Interviewer: How does a small helical binder cover exposed hydrophobic side chains while satisfying the polar groups among them? That is the problem at this site on a bacterial HTH hxlR-type domain-containing protein.

The target is: MKTDTSCLAANVLSKNCPSRMQLMHLTNRWGVLVMFCLRRGTHRFSELRRRIDGISEKMLTQTLRDLENDGFVVRKEFPVIPPHVEYSLSENKGIEVAEKIYDLVHWIEQNSN

The starting minibinder, 83 residues long, is: SKADDEERFAEVILLIGMLLNLAQDAEEHPDDEEKYQAALGQGESTLALLQGLVKDAPNARNKELLKNFEQLLKDMREAHAAQ

The predicted pose of the binder on its target:
């Protein structure tokens, strides 16, 4: 069933609000870093793993899956041997959110003592 | 300005998201008091920012978010005390 469960921003804290899960995916430690990396351009899995210090393959896989299911990340698989997979931000939703995350991080850095 | 208030709102929303993740992690590790204290500390800092936003931009959206966030913090403390 396709439900139009609109959550007012004030209700994002409800455990039943779909936007709460998307917010949590975007703002966990790994989600922030993945969105940050992909803001700079398309990446392969190994490039993300190398650039995100300390992330395990399992955590990166899960983070990318969640962000893809949420519509923030696009996974492109190429039918070649060996397999080739690329990840990028979705054109509207992913790019717009990544910019907001970048602005927050940048603001924090500029306002640090 | 109204543009500044919307940027502050977005900041608070992102900080709330980070808090929800910290709270979930603390709930999953109830013996790790440091995780709870980190979540509580960020919650209190976010509360201060949200209170300031409501003071400067007292619209219905911001007031309702503050009400719900205060309830979230109360729920966090109660869940921790029950562990």
């Amino acid at each position: 069933m396709k439900t139009d469960t609109s959550c007012l921003a004030a209700n994002v804290l409800s455990k039943n609000c779909p936007s709460r899960m998307q917010l949590m995916h975007l703002t966990n430690r790994w989600g922030v870093l993945v969105m940050f990396c992909l803001r700079r351009g398309t990446h392969r899995f190994s490039e993300l793993r190398r650039r995100i210090d300390g992330i395990s393959e399992k955590m990166l896989t899960q983070t990318l899956r969640d962000l893809e299911n949420d519509g923030f990340v696009v996974r492109k698989e190429f039918p070649v041997i060996p397999p080739h997979v690329e990840y990028s931000l979705s054109e509207n939703k992913g790019i717009e959110v990544a910019e907001k995350i970048y602005d927050l991080v940048h603001w924090i850095e500029q306002n640090s003592n | 300005s109204k543009a500044d208030d919307e940027e502050r709102f977005a900041e608070v929303i992102l900080l709330i998201g980070m808090l929800l993740n910290l709270a979930q992690d603390a709930e999953e590790h109830p013996d790790d008091e440091e995780k709870y204290q980190a979540a509580l500390g960020q919650g209190e800092s976010t509360l201060a920012l949200l209170q300031g936003l409501v003071k400067d931009a007292p619209n219905a959206r911001n007031k309702e978010l503050l009400k719900n966030f205060e309830q979230l913090l109360k729920d966090m403390r109660e869940a921790h005390a029950a562990q």

Designer: The binder's first helix lies against target helices carrying M24, T27 and L104, while its third meets a target loop around A10 and L13. All structures and mutation effects here are inferred from predictions, not measured.

Interviewer: Each step is compared with the working design, the best so far. What does L14I+M18F do to the start?

Designer: It is predicted to stabilize the complex and becomes the working design. In the first helix, I14 keeps leucine's contacts with target I101 and L104 and adds K100. F18 trades a backbone hydrogen bond to target T27 for packing against T27 and V32. Fuller hydrophobic coverage may explain the gain, but neither mutation can be credited alone.

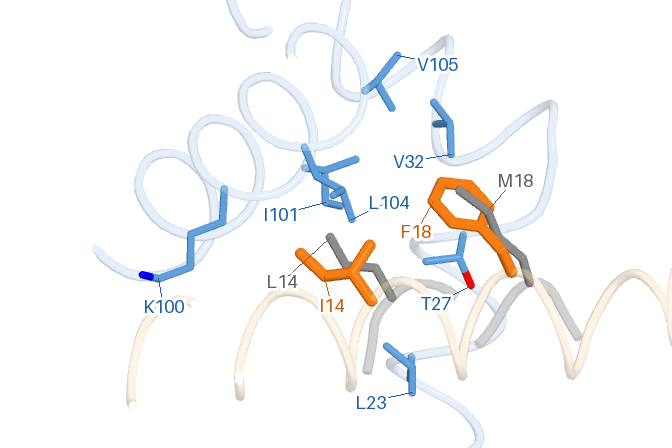
L14I+M18F near target T27, V32, K100, I101 and L104, with old side chains gray, new ones orange and target residues blue. Dashes in these pictures mark polar contacts in a single prediction; the description keeps to bonds found in a majority of the models.

Interviewer: What about E11D+F18M?

Designer: Predicted binding is about level, so the working design stays. D11 meets target L104 as glutamate does, and M18 rests against target T27, losing V32 but regaining the backbone hydrogen bond. Methionine seems serviceable in this pairing.

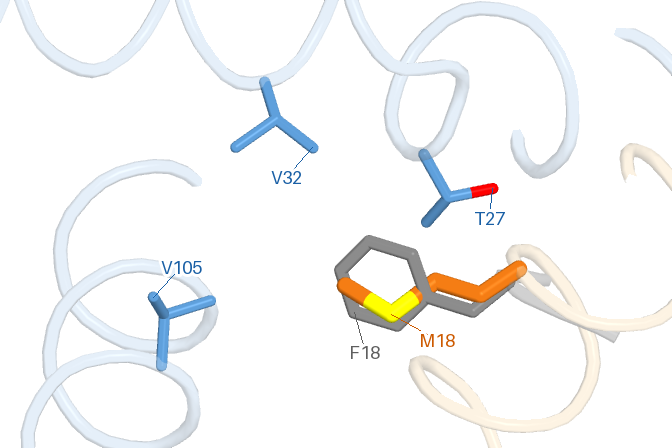
F18M beside target T27, V32 and V105.

Interviewer: And N21S, further along that helix?

Designer: This is expected to be a far weaker binder. N21 hydrogen-bonds to target T27 and the backbone of M24, and lies against N28. The serine variant cannot be placed reliably, perhaps because its shorter side chain cannot bridge those partners.

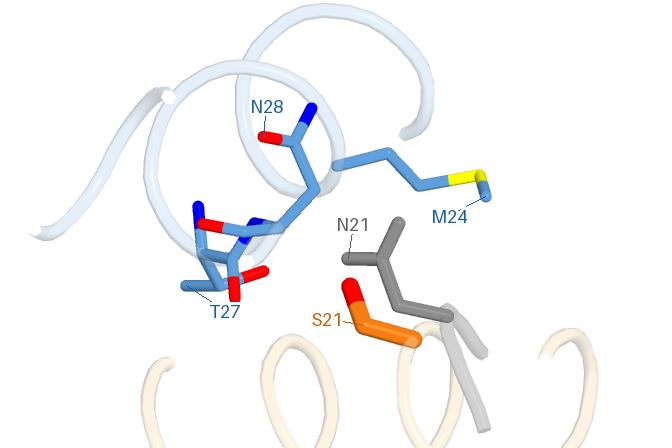
N21S with target M24, T27 and N28.

Interviewer: How does E11V fare?

Designer: It is predicted to destabilize the complex. Valine keeps the contact with target L104 and adds W107, so the contacts don't explain the loss. Since aspartate is tolerated in the earlier pair, the position may prefer a polar residue.

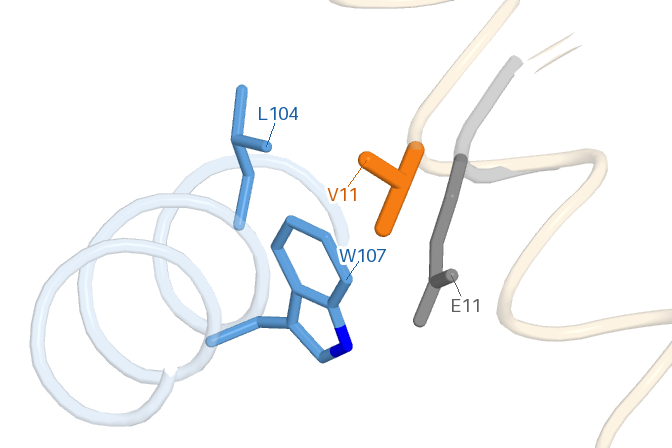
E11V near target L104 and W107.

Interviewer: What happens with T46I, in the second helix?

Designer: Modelled stability is essentially unchanged, and threonine stays. Neither residue touches the target consistently. Binder L65 and N68 pick up packing against target L13, without evident benefit.

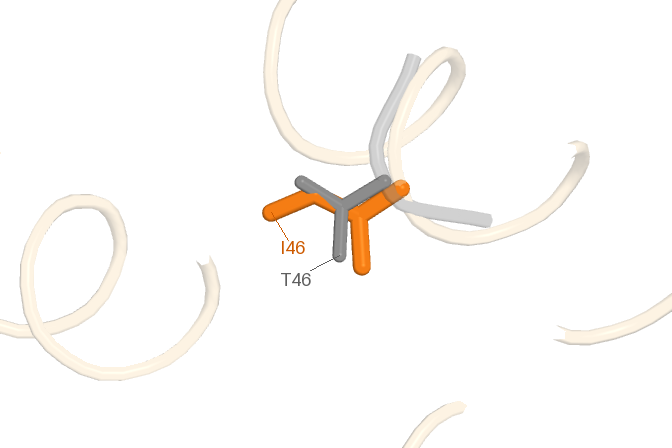
T46I, with no target residue close enough to draw.

Interviewer: And L65D+N68F, in the third?

Designer: The pair is predicted to destabilize the complex severely. Position 65 only grazes target L13 either way, while F68 leans on L13 in place of asparagine's hydrogen bond to the target A10 backbone. The binder shifts, its E64 leaving target A10 and its L49 meeting target W107 and I108. The lost bond or a charge beside a hydrophobic residue could be responsible.

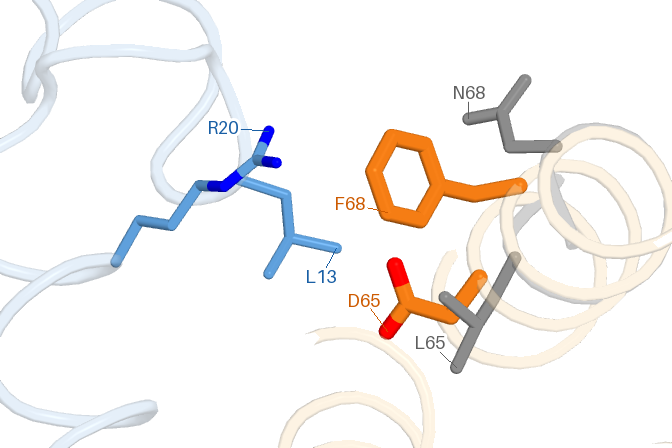
L65D+N68F near target L13 and R20, with the old binder laid onto the new pose.

Interviewer: What comes of I14V+L65A?

Designer: A much weaker binder is expected. V14 retains target I101 and L104 but loses K100, and A65, like leucine, only brushes target L13. Binder E64 also loses target A10, while binder N68 gains target L13. Both mutations trim hydrophobic side chains, which may loosen the fit, though their effects can't be separated.

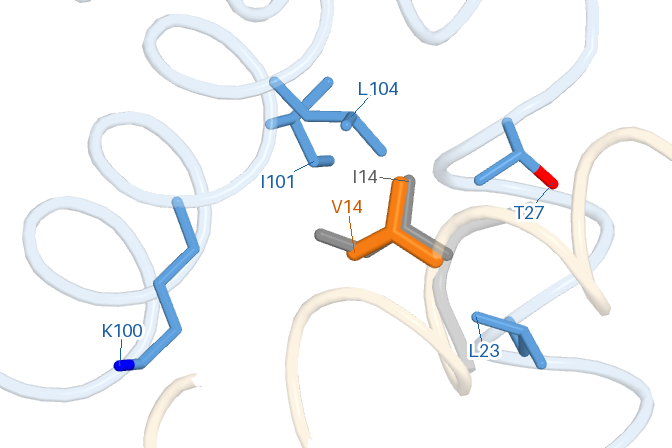
I14V among target L23, T27, K100, I101 and L104.

Interviewer: E11Q+E64K changes the charge. What follows?

Designer: Little change in predicted stability, and neither mutation is kept. Q11 still sits against target L104, and K64 against target A10. Those contacts probably rely on the side chains' carbon stems more than their charges.

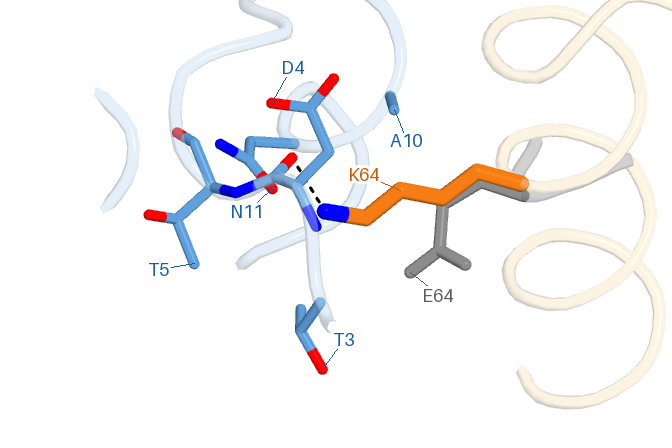
E64K near target T3, D4, T5, A10 and N11.

Interviewer: What about A10T, at the binder's own position 10?

Designer: This is expected to be a stronger binder, and the mutation joins the working design. Alanine scarcely reaches target K100 from the first helix, whereas threonine settles against it. The extra bulk plausibly fills a gap beside the lysine's long side chain.

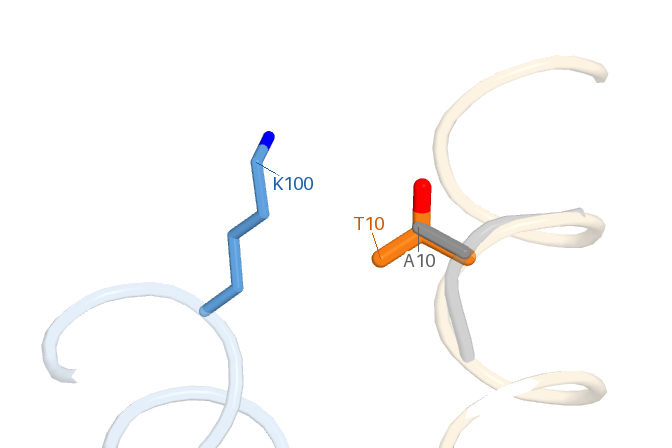
Binder A10T beside target K100.

Interviewer: How does L15K+F18M compare with that?

Designer: It is predicted to destabilize the complex greatly. L15 rests on target L104, but lysine finds no lasting partner. F18 covers target T27, V32 and V105, while methionine just skims T27. Binder D4, E7 and R8 gain contacts with target W107, but binder F9 loses target A9, and binder T10 and I14 lose target K100. Because F18M is tolerated in another pair, suspicion falls on the lysine or the combination.

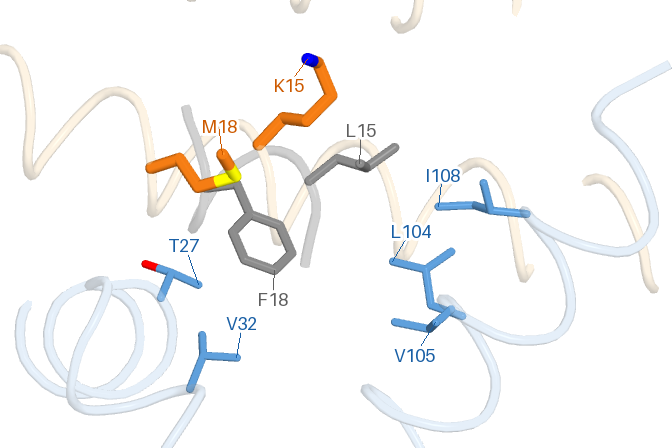
L15K+F18M with target T27, V32, L104, V105 and I108.

Interviewer: And F18W+L20F?

Designer: Expect a far weaker binder. In the working design, F18 lies on its usual patch and L20 against target R20 and M24. The variant has no dependable placement. The larger rings may crowd the interface, but either could be the cause.

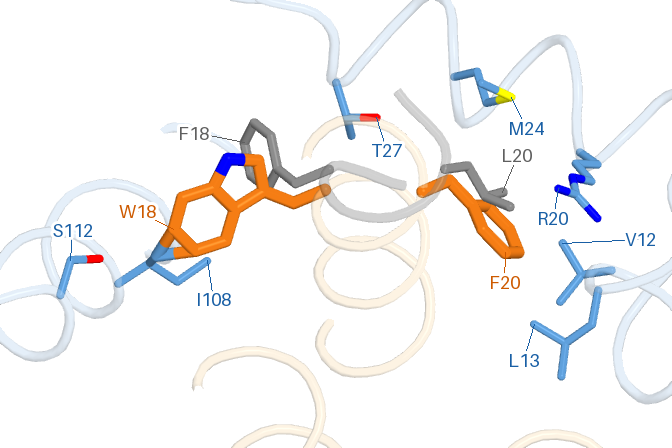
F18W+L20F near target L13, R20, M24, T27 and I108.

Interviewer: What does the step G17N+N68H give?

Designer: A large predicted destabilization, again with the binding arrangement uncertain. Binder G17 normally makes a backbone hydrogen bond to target T27, and that close approach may leave no room for a side chain. Histidine might also disrupt binder N68's bond to the target A10 backbone.

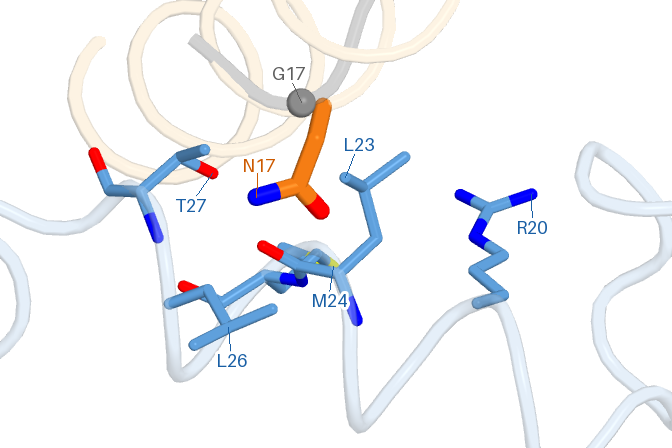
G17N near target R20, L23, M24, L26 and T27, with the variant laid onto the earlier design's pose.

Interviewer: What about F18T by itself?

Designer: It is expected to be a much weaker binder. Threonine keeps target T27 but loses V32 and V105. Binder L15 also parts from target L104, and binder N21 loses its bond to the target T27 backbone. Threonine probably lacks the hydrophobic reach of phenylalanine or methionine.

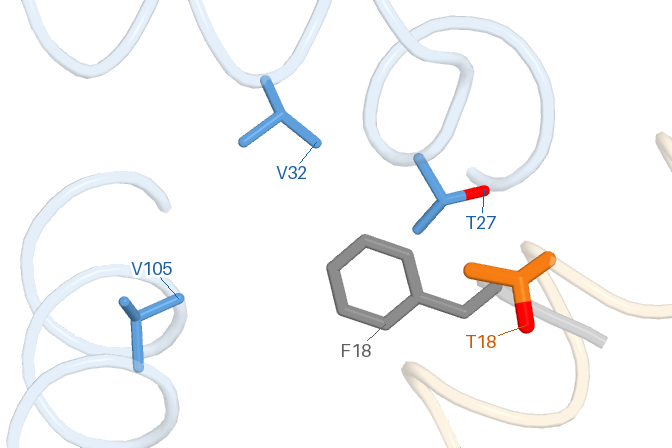
F18T facing target T27, V32 and V105.

Interviewer: And N21T?

Designer: This mutation is predicted to destabilize the complex sharply. Threonine still hydrogen-bonds to target T27 and touches N28, but asparagine's bonds to the target backbone at M24 and T27 disappear. Taken with serine, that suggests a short hydroxyl side chain cannot replace the amide.

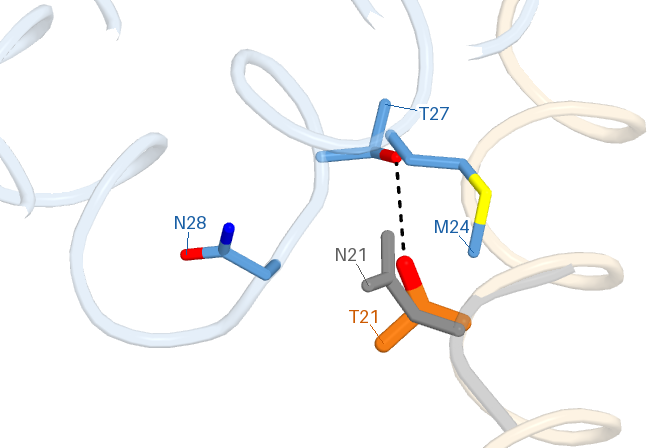
N21T beside target M24, T27 and N28.

Interviewer: What happens when F69L+L72F swaps two third-helix residues?

Designer: The swap is predicted to stabilize the complex and is carried forward. Both positions press on target L13 before and after, so the contacts alone don't explain the gain. Moving the ring about a turn along the helix may fit that leucine more closely.

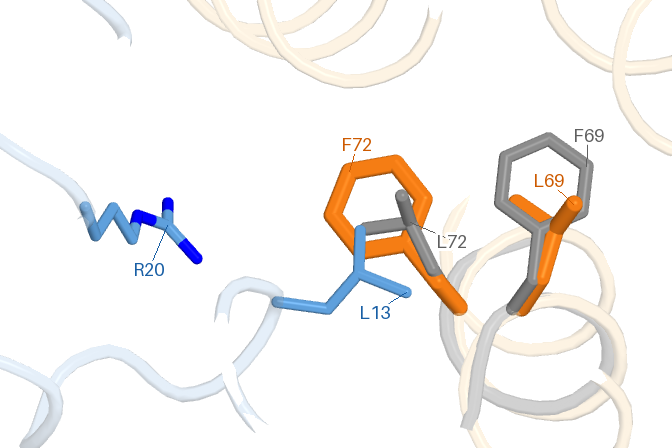
F69L+L72F near target L13 and R20.

Interviewer: How does E11Q do alone on this background?

Designer: It is expected to bind about equally well, so glutamate remains. Both residues lie against target L104, again suggesting that the negative charge is dispensable.

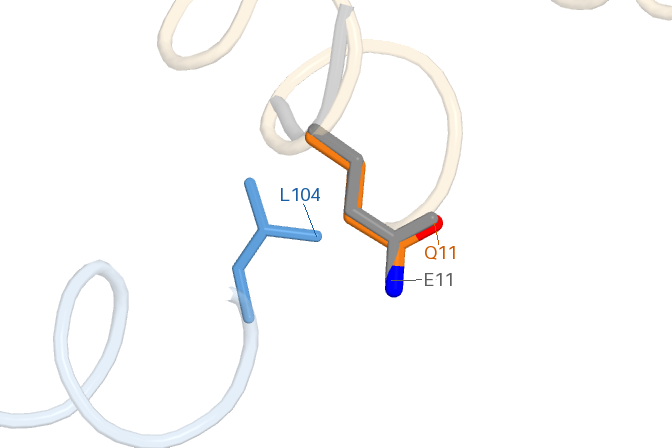
E11Q next to target L104.

Interviewer: And F18Y+E64D?

Designer: A weaker binder is expected. Y18 makes a backbone hydrogen bond to target T27 but gives up phenylalanine's packing on T27, V32 and V105. The shorter D64 hardly reaches target A10, where glutamate rests. A hydroxyl may suit the valine patch poorly, though either mutation could contribute.

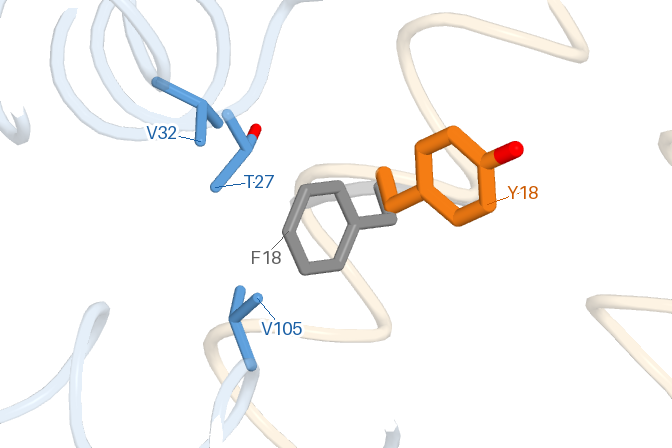
F18Y with target T27, V32 and V105.

Interviewer: Which design comes out best overall?

Designer: The one carrying A10T+L14I+M18F+F69L+L72F. It is expected to be a far stronger binder than the start, and its interface is predicted with confidence.

Its sequence is: SKADDEERFTEVIILIGFLLNLAQDAEEHPDDEEKYQAALGQGESTLALLQGLVKDAPNARNKELLKNLEQFLKDMREAHAAQ

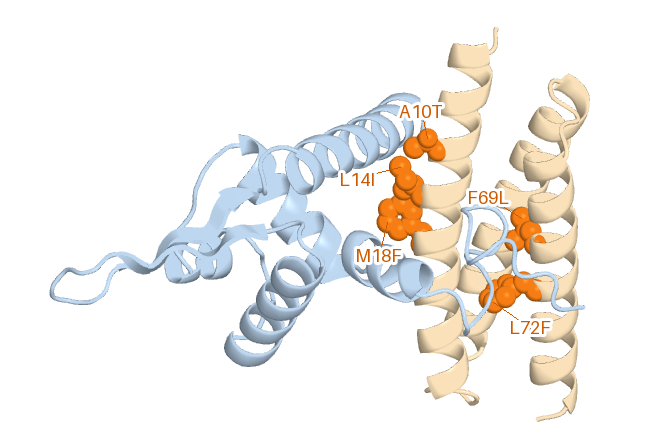
The whole final complex, with the target pale blue, the binder pale orange and side chains that differ from the start as orange spheres.

Interviewer: So what does this target want from a binder?

Designer: The predictions favor a largely hydrophobic first-helix face, with T10 against target K100, I14 and L15 around target L104, and F18 over target T27, V32 and V105. Beside these, they favor the N21 amide bonding to target T27 and the M24 backbone. On the third helix, they favor L69 and F72 around target L13. Binder G17, L20, L65 and N68 look worth retaining, although, as with I14 and L15, the evidence comes from paired mutations.

Charge seems flexible at binder positions 11 and 64. The predictions argue against valine at binder position 11, threonine at 18, and serine or threonine at 21. More tentatively, they discourage charges at 15 and 65, a side chain at 17, and bulkier residues at 18, 20 and 68.